Our target was a YmaF family protein from Eubacteriales: MKMHHVHNYYNKTTFDQGHTHKMRGVTSYEIPTGNSHVHSYNGVTTVDRAHVHHYSGVTGPAIPLAGGGHTHEYQGPTTIDQGHCHHYKSLTGKEKATP

We started from this antibody Fv: VH: EVQLVESGGGLVQPGGSLRLSCAASGFTLSDYLMNWVRQAPGKGLEWVGEIVKLSGEDTTHYAESVKGRFTISRDDSKNSLYLQMNSLKTEDTAVYYCARFGYGFFSDEYDDGNEDPWGQGTTVTVSS VL: DIVMTQTPLSLSVTPGQPASISCKSSQSVESSDGTNWLNWVLQKPGQSPQRLIYEASNRASGVPDRFSGSGSGTDFTLKISRVEAEDVGVYYCMQLYKARTFGQGTKLEIK

Co-folded model of the target and the binder:
């Protein structure tokens, strides 16, 4: 049986409308893309100023780390809520094998 | 405009210590894999180490030639990268560069036209 | 560490003529998904290094199309179809598969 892997992620959004939100979650399993793979992700930010934003996206391809393992870059906007959105750009944690 | 500026180089005796700084502008250091690379006089490039923020936590890795003597750190509030060099040897004499190793995958205004910015370098001379 | 070996170490080229630089790694720099983690970097005289090629064959932004990279696994080549005066400098291959390492460099001069 083939082992699958996921990546944890955690970041802050851009500062917009006087506040920011945090994002935390776990990606999908690897999605093959010819010479590499990517992951999808979605979630809901932390509450700040009495609201949240949703987000979803697909990471960039695997990026090998000097110490072994790999990470993925992700970026995008959140959904619009209360007339604004935020942006994010960050790197996932290392791959984590799933049972 | 994306820019990296190293400072803190100088003359030091073997066994001494020195701390290098790298100030970044035009992009957020913690979003990228950041590296120190050195070049001894008349020689080629040698990778020193890497720092990267993975899921909110810093991870470092070093070349064997410097492991245990050098420490890379980052201060996000100052958007600055540091290299603490201890137990310096004459073979550590070099120009030290900080560099962002870009991937070219996500284009934005910070990556426009320069996907792998390097600083101008700062010179470290270790001599008795 | 992965040892990167470049040949030649020095190259003197008449303007308008082609140039070719070989880079061989002591072990494969191809990840399991087929990506070759090899970059080509140019250091022009008195300047900081700059990236030319990433992932073996992709030109970095702003790099002229007379530069091309090829190869896989352990054997890689950088070609310049027609050398120009501005191409003078030292060319390095660099692997990013594990702890990053550079080749010795190839100095390109104009004849």
């Amino acid at each position: 049986m083939k082992m699958h892997h996921v990546h944890n992620y955690y970041n802050k959004t851009t500062f917009d409308q006087g506040h920011t939100h945090k994002m935390r979650g776990v990606t999908s399993y690897e999605i093959p893309t010819g010479n590499s793979h990517v992951h999808s992700y979605n979630g809901v930010t932390t509450v700040d100023r009495a609201h949240v934003h949703h987000y979803s996206g697909v990471t960039g391809p695997a990026i090998p780390l000097a110490g072994g393992g790999h990470t993925h870059e992700y970026q995008g906007p959140t959904t619009i809520d209360q007339g604004h959105c935020h942006h994010y750009k960050s790197l996932t944690g290392k791959e984590k094998a799933t049972p | 405009e994306v820019q990296l500026v190293e400072s803190g180089g100088g003359l030091v005796q073997p066994g001494g210590s020195l701390r290098l700084s790298c100030a970044a502008s035009g992009f957020t250091l913690s979003d990228y894999l950041m590296n120190w690379v050195r070049q001894a006089p008349g020689k080629g490039l040698e990778w020193v180490g890497e720092i990267v923020k993975l899921s909110g936590e810093d991870t470092t890795h070093y070349a064997e030639s410097v492991k245990g003597r050098f420490t890379i750190s980052r201060d996000d509030s100052k958007n600055s990268l540091y290299l603490q060099m201890n137990s310096l040897k004459t073979e550590d004499t070099a120009v030290y560069y900080c560099a962002r190793f870009g991937y070219g995958f996500f284009s934005d205004e910070y990556d426009d036209g320069n996907e792998d910015p390097w600083g101008q370098g700062t010179t470290v001379t270790v001599s008795s | 560490d992965i040892v990167m070996t470049q040949t030649p170490l020095s190259l003197s080229v008449t303007p308008g003529q082609p140039a070719s630089i070989s880079c061989k790694s002591s072990q494969s720099v191809e990840s399991s998904d087929g990506t070759n983690w090899l970059n080509w970097v140019l250091q022009k005289p008195g300047q900081s290094p700059q990236r030319l090629i990433y992932e073996a064959s992709n030109r970095a932004s702003g790099v002229p199309d007379r530069f091309s990279g090829s190869g896989s696994g352990t054997d890689f080549t950088l070609k310049i179809s027609r050398v120009e005066a501005e191409d003078v400098g030292v060319y390095y291959c660099m692997q990013l598969y594990k702890a990053r390492t550079f080749g010795q460099g190839t100095k390109l001069e104009i004849k």

The site centred on the target's stretch from Gly60 to Gly67 and on strand residues such as Tyr9, Glu73, Lys89 and Leu91, with a loop at Asn35 alongside. H: and L: mark the antibody's heavy and light chains, each numbered sequentially, and unprefixed residues are the target's. Every structure and outcome here came from computation, and none was measured. Each variant was compared with the template, the best design so far.

We began with L: alanine 99 to arginine. The alanine's backbone hydrogen-bonded to that of Ala66. Against the template, the prediction came out worse. That bond survived, but contacts with Lys89, Glu73 and Asn35 were lost elsewhere, suggesting an indirect cost.

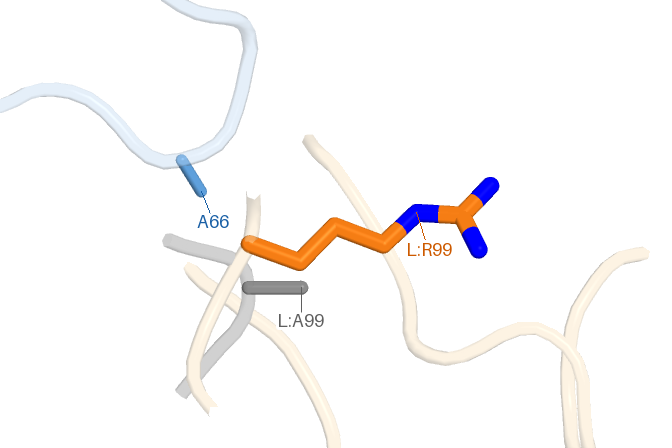
L: alanine 99 to arginine beside Ala66, with the old side chain gray, the new orange and the target blue. Only one of the repeated predictions is pictured each time, with dashes for its possible hydrogen bonds; the text counts only contacts that most of the models share.

Next we tried H: glycine 56 to tyrosine, where the glycine grazed Tyr10. Modelled binding dropped. The ring lay against Tyr10 and Asn11 and bonded to Lys12's backbone, but H:Ser55 lost its backbone bond to Leu91. The added bulk may have displaced the loop.

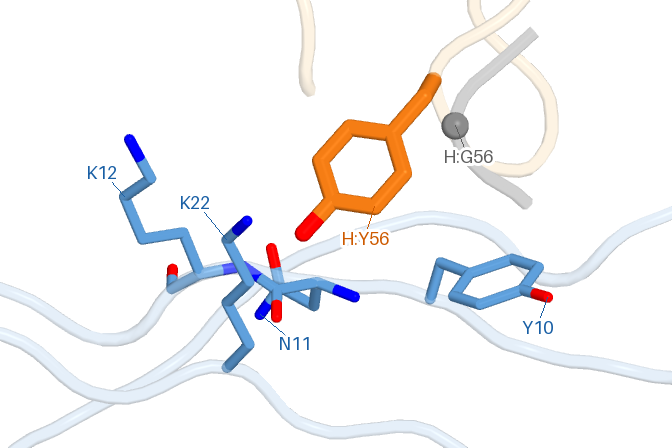
H: glycine 56 to tyrosine, with Tyr10, Asn11 and Lys12.

L: tyrosine 97 to leucine altered a residue that only brushed Pro64 and Leu65. This variant was predicted to bind better, and became the template. Leucine touched the same pair just as lightly, and two hydrogen bonds disappeared elsewhere, so the contacts left the gain unexplained.

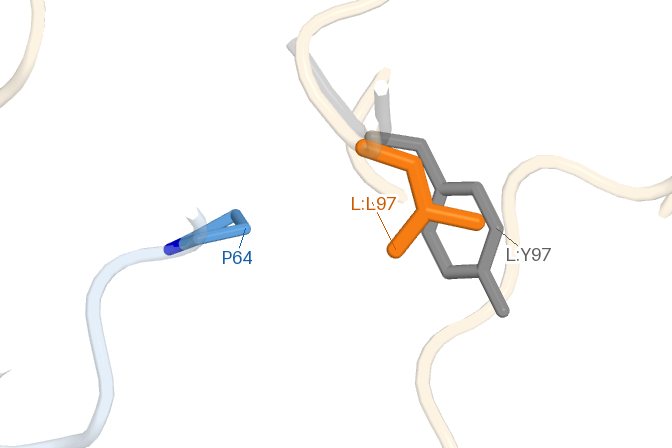
L: tyrosine 97 to leucine, beside Pro64.

H: glycine 56 to tryptophan revisited the light contact with Tyr10. By prediction, it left the antibody binding far less tightly. Tryptophan covered Tyr10 through Lys12, while H:Ser55 lost both Tyr9 and Leu91. The neighbor's hold apparently mattered more than the new surface.

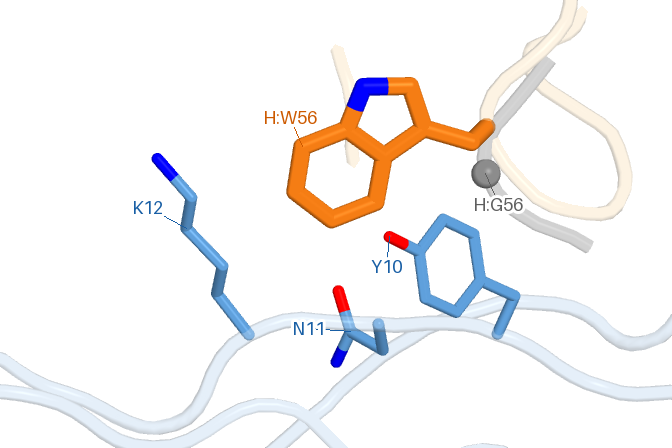
H: glycine 56 to tryptophan, with Tyr10, Asn11 and Lys12.

We then examined H: phenylalanine 105 to glutamine, L: tryptophan 37 to tyrosine and L: arginine 100 to asparagine. The phenylalanine met Gly60, Pro61 and Glu73, the tryptophan Ile63 and Pro64, and the arginine Pro64's backbone, Leu65 and Ala66. Computed binding was greatly diminished. Glutamine kept only Glu73, tyrosine only Pro64, and asparagine scarcely reached Ala66. Thinner coverage of the central stretch was the likely cause, though no single change could be blamed.

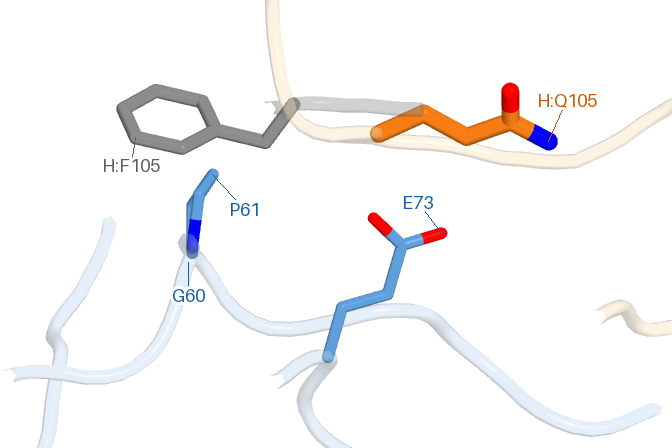
H: phenylalanine 105 to glutamine, with Gly60, Pro61 and Glu73.

H: tyrosine 103 to serine removed a ring that skimmed Ile63 and Glu73. So, variant versus template: predicted binding was about the same, and the template stayed. Serine met Pro61 and Ile63 and hydrogen-bonded to Glu73, but H:Phe106 left Thr59 and Gly60, perhaps cancelling the benefit.

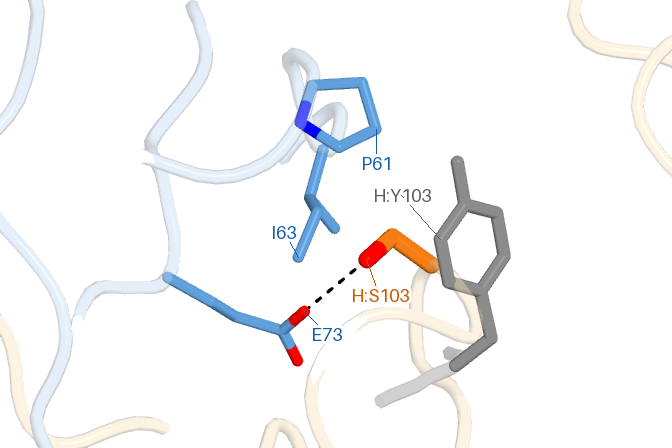
H: tyrosine 103 to serine, with Pro61, Ile63 and Glu73.

Then came H: leucine 33 to phenylalanine, H: phenylalanine 106 to threonine and L: alanine 99 to tryptophan. The leucine grazed Ile63, Leu65 and Leu91, the phenylalanine covered Thr59, Gly60 and Glu73 through Gln75, and the alanine bonded to Ala66. The prediction came out far worse. Both new rings found packing, but threonine nearly abandoned its patch, a loss that may have outweighed them.

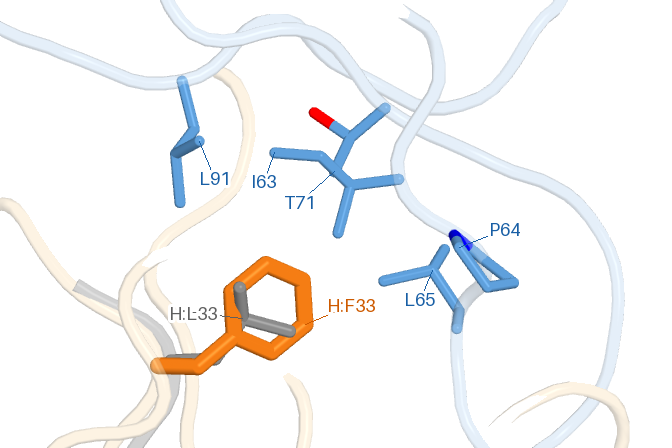
H: leucine 33 to phenylalanine, with Ile63, Leu65, Thr71 and Leu91.

We tried H: glycine 56 to arginine, again at the edge of Tyr10. Modelled binding fell. Arginine rested on Tyr10 but approached the like-charged Arg24, and H:Ser55 lost Tyr9. Repulsion may have contributed, but all three replacements disturbed H:Ser55, suggesting little room for a large side chain.

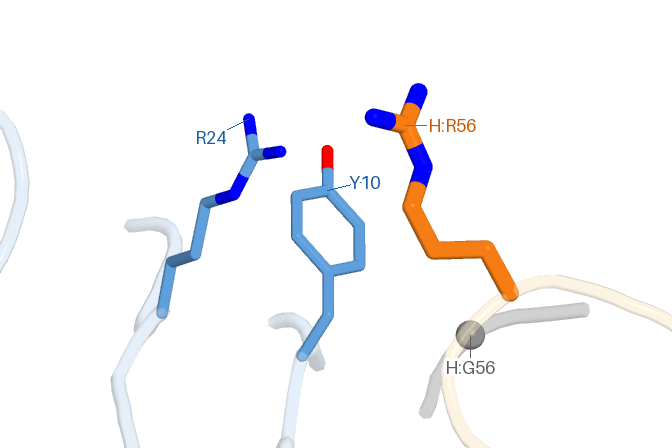
H: glycine 56 to arginine, with Tyr10 and Arg24.

H: leucine 54 to tyrosine replaced a side chain lying against Leu65 and Thr71. The variant was predicted to bind far worse. Tyrosine met Gly93 and Lys94 instead, and H:Ser55 lost Tyr9 and Leu91. The ring probably could not fit where leucine had sat.

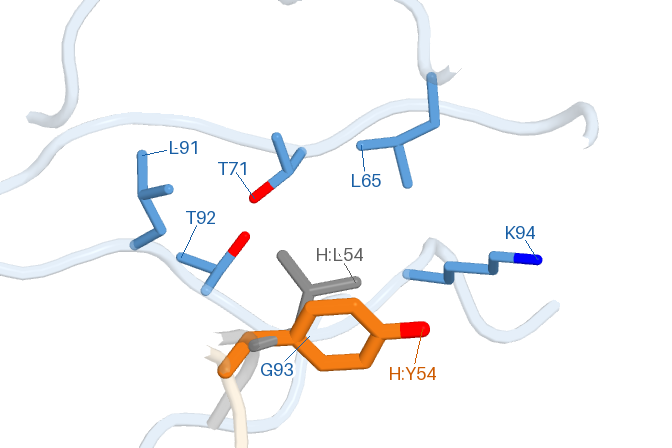
H: leucine 54 to tyrosine, with Leu65, Thr71, Gly93 and Lys94.

Another variant combined H: lysine 53 to glycine, H: glycine 104 to tyrosine and H: phenylalanine 106 to asparagine. The first two brushed Leu91 and Glu73 respectively, and the third covered the patch around Thr59 and Tyr74. The expected result was looser binding. The light contacts stayed light, and asparagine made no lasting contact. Uncovering that patch was again a plausible cause, though not an isolated one.

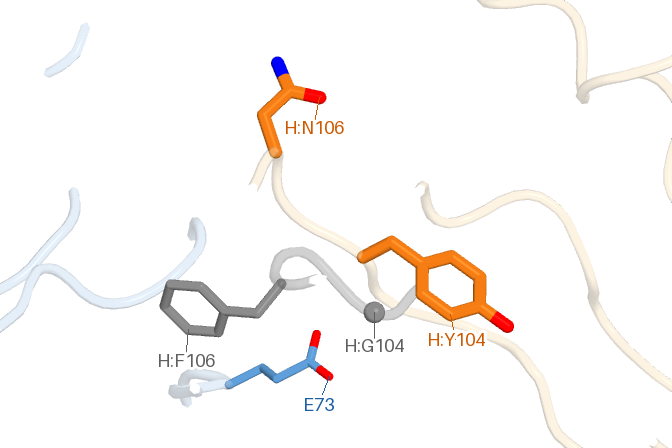
H: phenylalanine 106 to asparagine and H: glycine 104 to tyrosine near Glu73, with the old binder laid onto the new pose.

We next examined H: leucine 33 to arginine, H: phenylalanine 106 to tryptophan and L: aspartate 33 to serine. The leucine skimmed Ile63, Leu65 and Leu91, the phenylalanine held its patch, and the aspartate touched Ser36 and bonded to His37. Computed binding was diminished. The new residues bonded to the backbones of Pro64, Glu73 and Asn35 respectively, but their positions no longer engaged Gly60, Tyr74 or His37, perhaps a poor exchange.

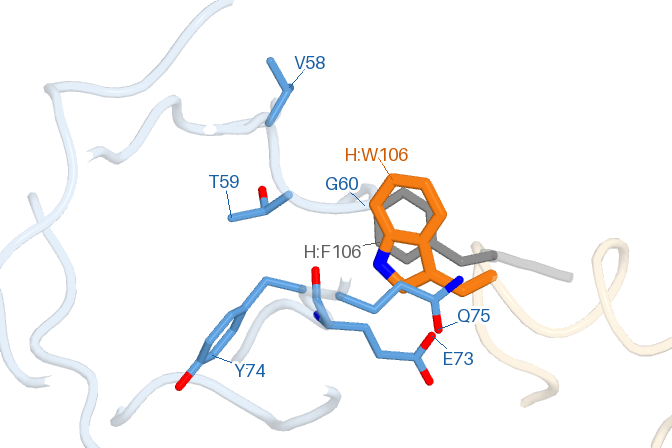
H: phenylalanine 106 to tryptophan, with Thr59, Gly60 and Glu73 through Gln75.

H: phenylalanine 105 to leucine came with L: aspartate 33 to glutamate and L: alanine 99 to proline. The phenylalanine met Gly60, Pro61 and Glu73, the aspartate Ser36 and His37, and the alanine Ala66. So, against the template: about equal predicted binding, and nothing carried forward. Leucine made only faint contact, and proline, lacking an amide hydrogen, traded the backbone bond for packing. Glutamate's wider contact with Asn35 through His37 may have compensated.

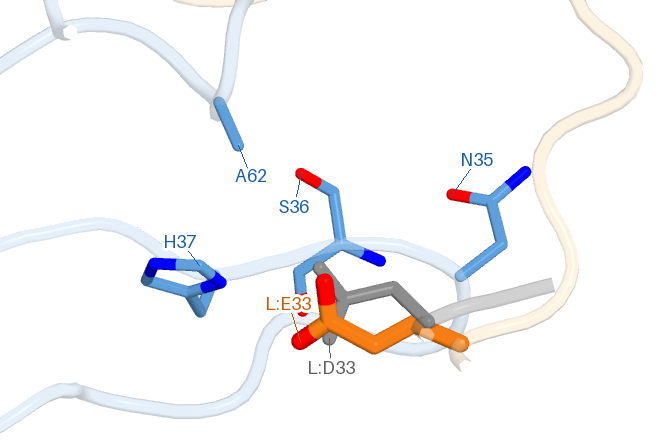
L: aspartate 33 to glutamate, with Asn35, Ser36 and His37.

H: glycine 102 to arginine changed a position with no lasting target contact. The prediction came out better, making this the template. Arginine made no lasting contact either, although H:Ser55 gained a bond to Tyr10's backbone. The benefit may have been indirect, and the contacts did not settle it.

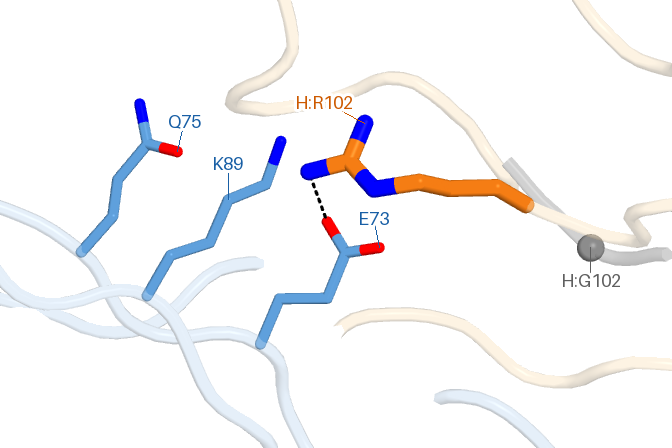
H: glycine 102 to arginine, with Glu73, Gln75 and Lys89.

We tried H: serine 55 to alanine, H: phenylalanine 105 to arginine and L: tryptophan 37 to isoleucine. The serine touched Tyr9 and bonded to Tyr10 and Leu91, the phenylalanine now only grazed Pro61, and the tryptophan lay on Pro64. Modelled binding rose, and all three entered the template. Their contacts persisted, except serine's bond to Tyr10. Elsewhere, H:Glu109 bonded to Gln75 and H:Tyr110 reached Val58 and Thr59, so the combination may have helped by reseating that loop.

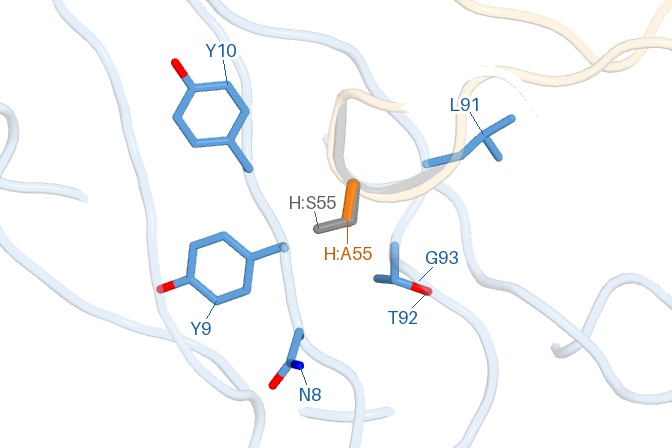
H: serine 55 to alanine, with Tyr9, Tyr10 and Leu91.

Next were H: valine 52 to phenylalanine, H: alanine 55 to isoleucine and L: aspartate 33 to tyrosine. The valine brushed Leu65 and Leu91, the alanine held Tyr9 and Leu91, and the aspartate held Ser36 and His37. This variant was predicted to bind far worse. Each larger residue found packing, but hydrogen bonds to Leu91 and His37 vanished, as did one between H:Gly56 and Tyr10. Crowding was a likely reason.

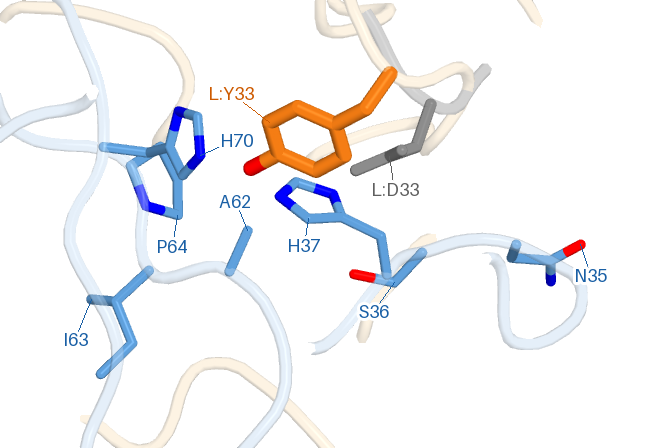
L: aspartate 33 to tyrosine, with His37, Ala62 and His70.

H: arginine 105 to valine replaced a residue that hardly reached Pro61. By prediction, the antibody bound about as tightly, and the template stood. Valine settled against Asn35 and Pro61, contacts that apparently added little.

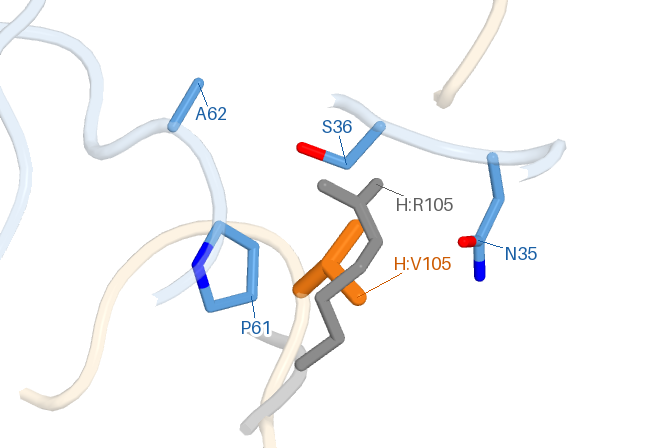
H: arginine 105 to valine, with Asn35 and Pro61.

We examined H: tyrosine 32 to phenylalanine, where the ring leaned on Lys89. Computed binding was essentially unaffected, and tyrosine stayed. Phenylalanine kept that contact, suggesting the hydroxyl was dispensable.

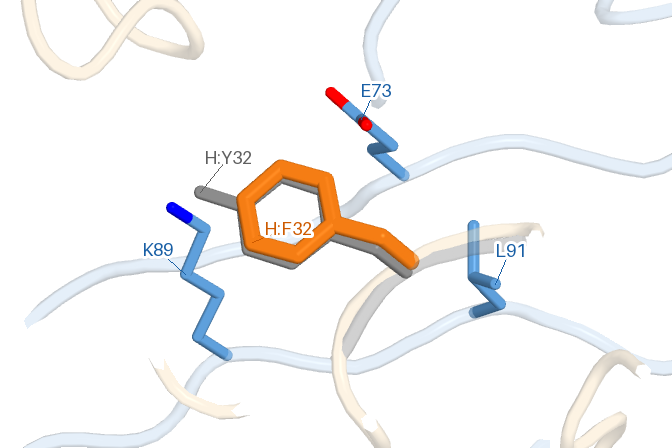
H: tyrosine 32 to phenylalanine, with Glu73, Lys89 and Leu91.

H: tyrosine 110 to arginine replaced a residue that now covered Thr59, Gly60 and Glu73 through Gln75 and bonded to the backbones of Val58 and Gln75. So, variant versus template: about the same predicted binding, and the template was kept. Arginine had no lasting contact and H:Glu109 lost its bond, while H:Tyr32 regained one to Lys89. The contacts did not explain why so much loss cost so little.

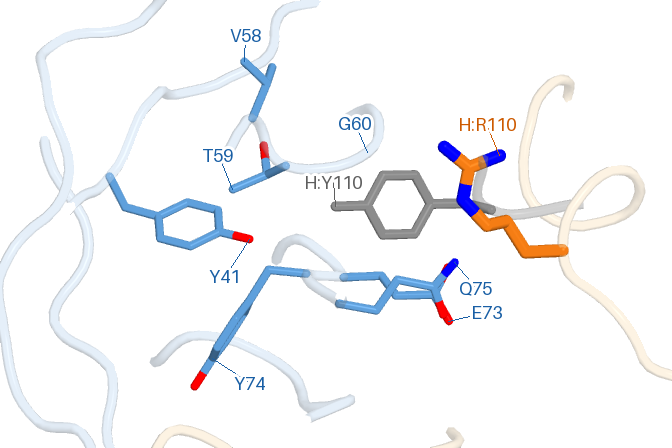
H: tyrosine 110 to arginine, with Val58 through Gly60 and Glu73 through Gln75.

The best design carried H:Ala55, H:Arg102, H:Arg105, L:Ile37 and L:Leu97. It had a confidently modelled interface and was predicted to bind far better than the start.

Its sequence was: VH: EVQLVESGGGLVQPGGSLRLSCAASGFTLSDYLMNWVRQAPGKGLEWVGEIVKLAGEDTTHYAESVKGRFTISRDDSKNSLYLQMNSLKTEDTAVYYCARFRYGRFSDEYDDGNEDPWGQGTTVTVSS VL: DIVMTQTPLSLSVTPGQPASISCKSSQSVESSDGTNILNWVLQKPGQSPQRLIYEASNRASGVPDRFSGSGSGTDFTLKISRVEAEDVGVYYCMQLLKARTFGQGTKLEIK

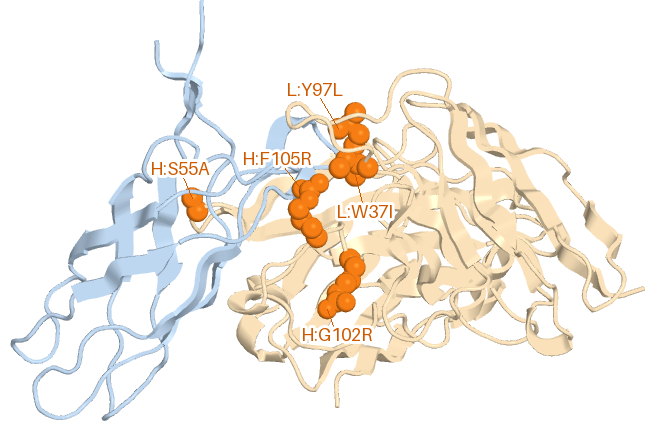
The whole final complex, target pale blue and binder pale orange, with side chains that differ from the start as orange spheres.

So what did this target want? The predictions favored a hold on Pro64 through Gly67, supplied by L:Arg100, H:Glu50, H:Trp47, H:His61 and the backbone of L:Ala99. They favored a compact loop beside it, with leucine at H:54 against Leu65 and Thr71, a small residue at H:55 bonding to Leu91's backbone, and glycine at H:56 beside Tyr10. The better designs also kept an acidic residue at L:33 for His37 and a ring at H:32 for Lys89. An aromatic covered the patch around Thr59 and Tyr74, though the evidence was mixed: H:Phe106 was replaced only alongside other changes, always unfavorably, while H:Tyr110 proved replaceable.

The predicted gains came from leucine at L:97, arginine at H:102 and the three remaining changes as a group, none of which added direct contact. The things to avoid, by these predictions, were arginine at L:99, stripping contacts from the central stretch, and above all extra bulk at H:54 through H:56, where new packing repeatedly came at the expense of existing contacts.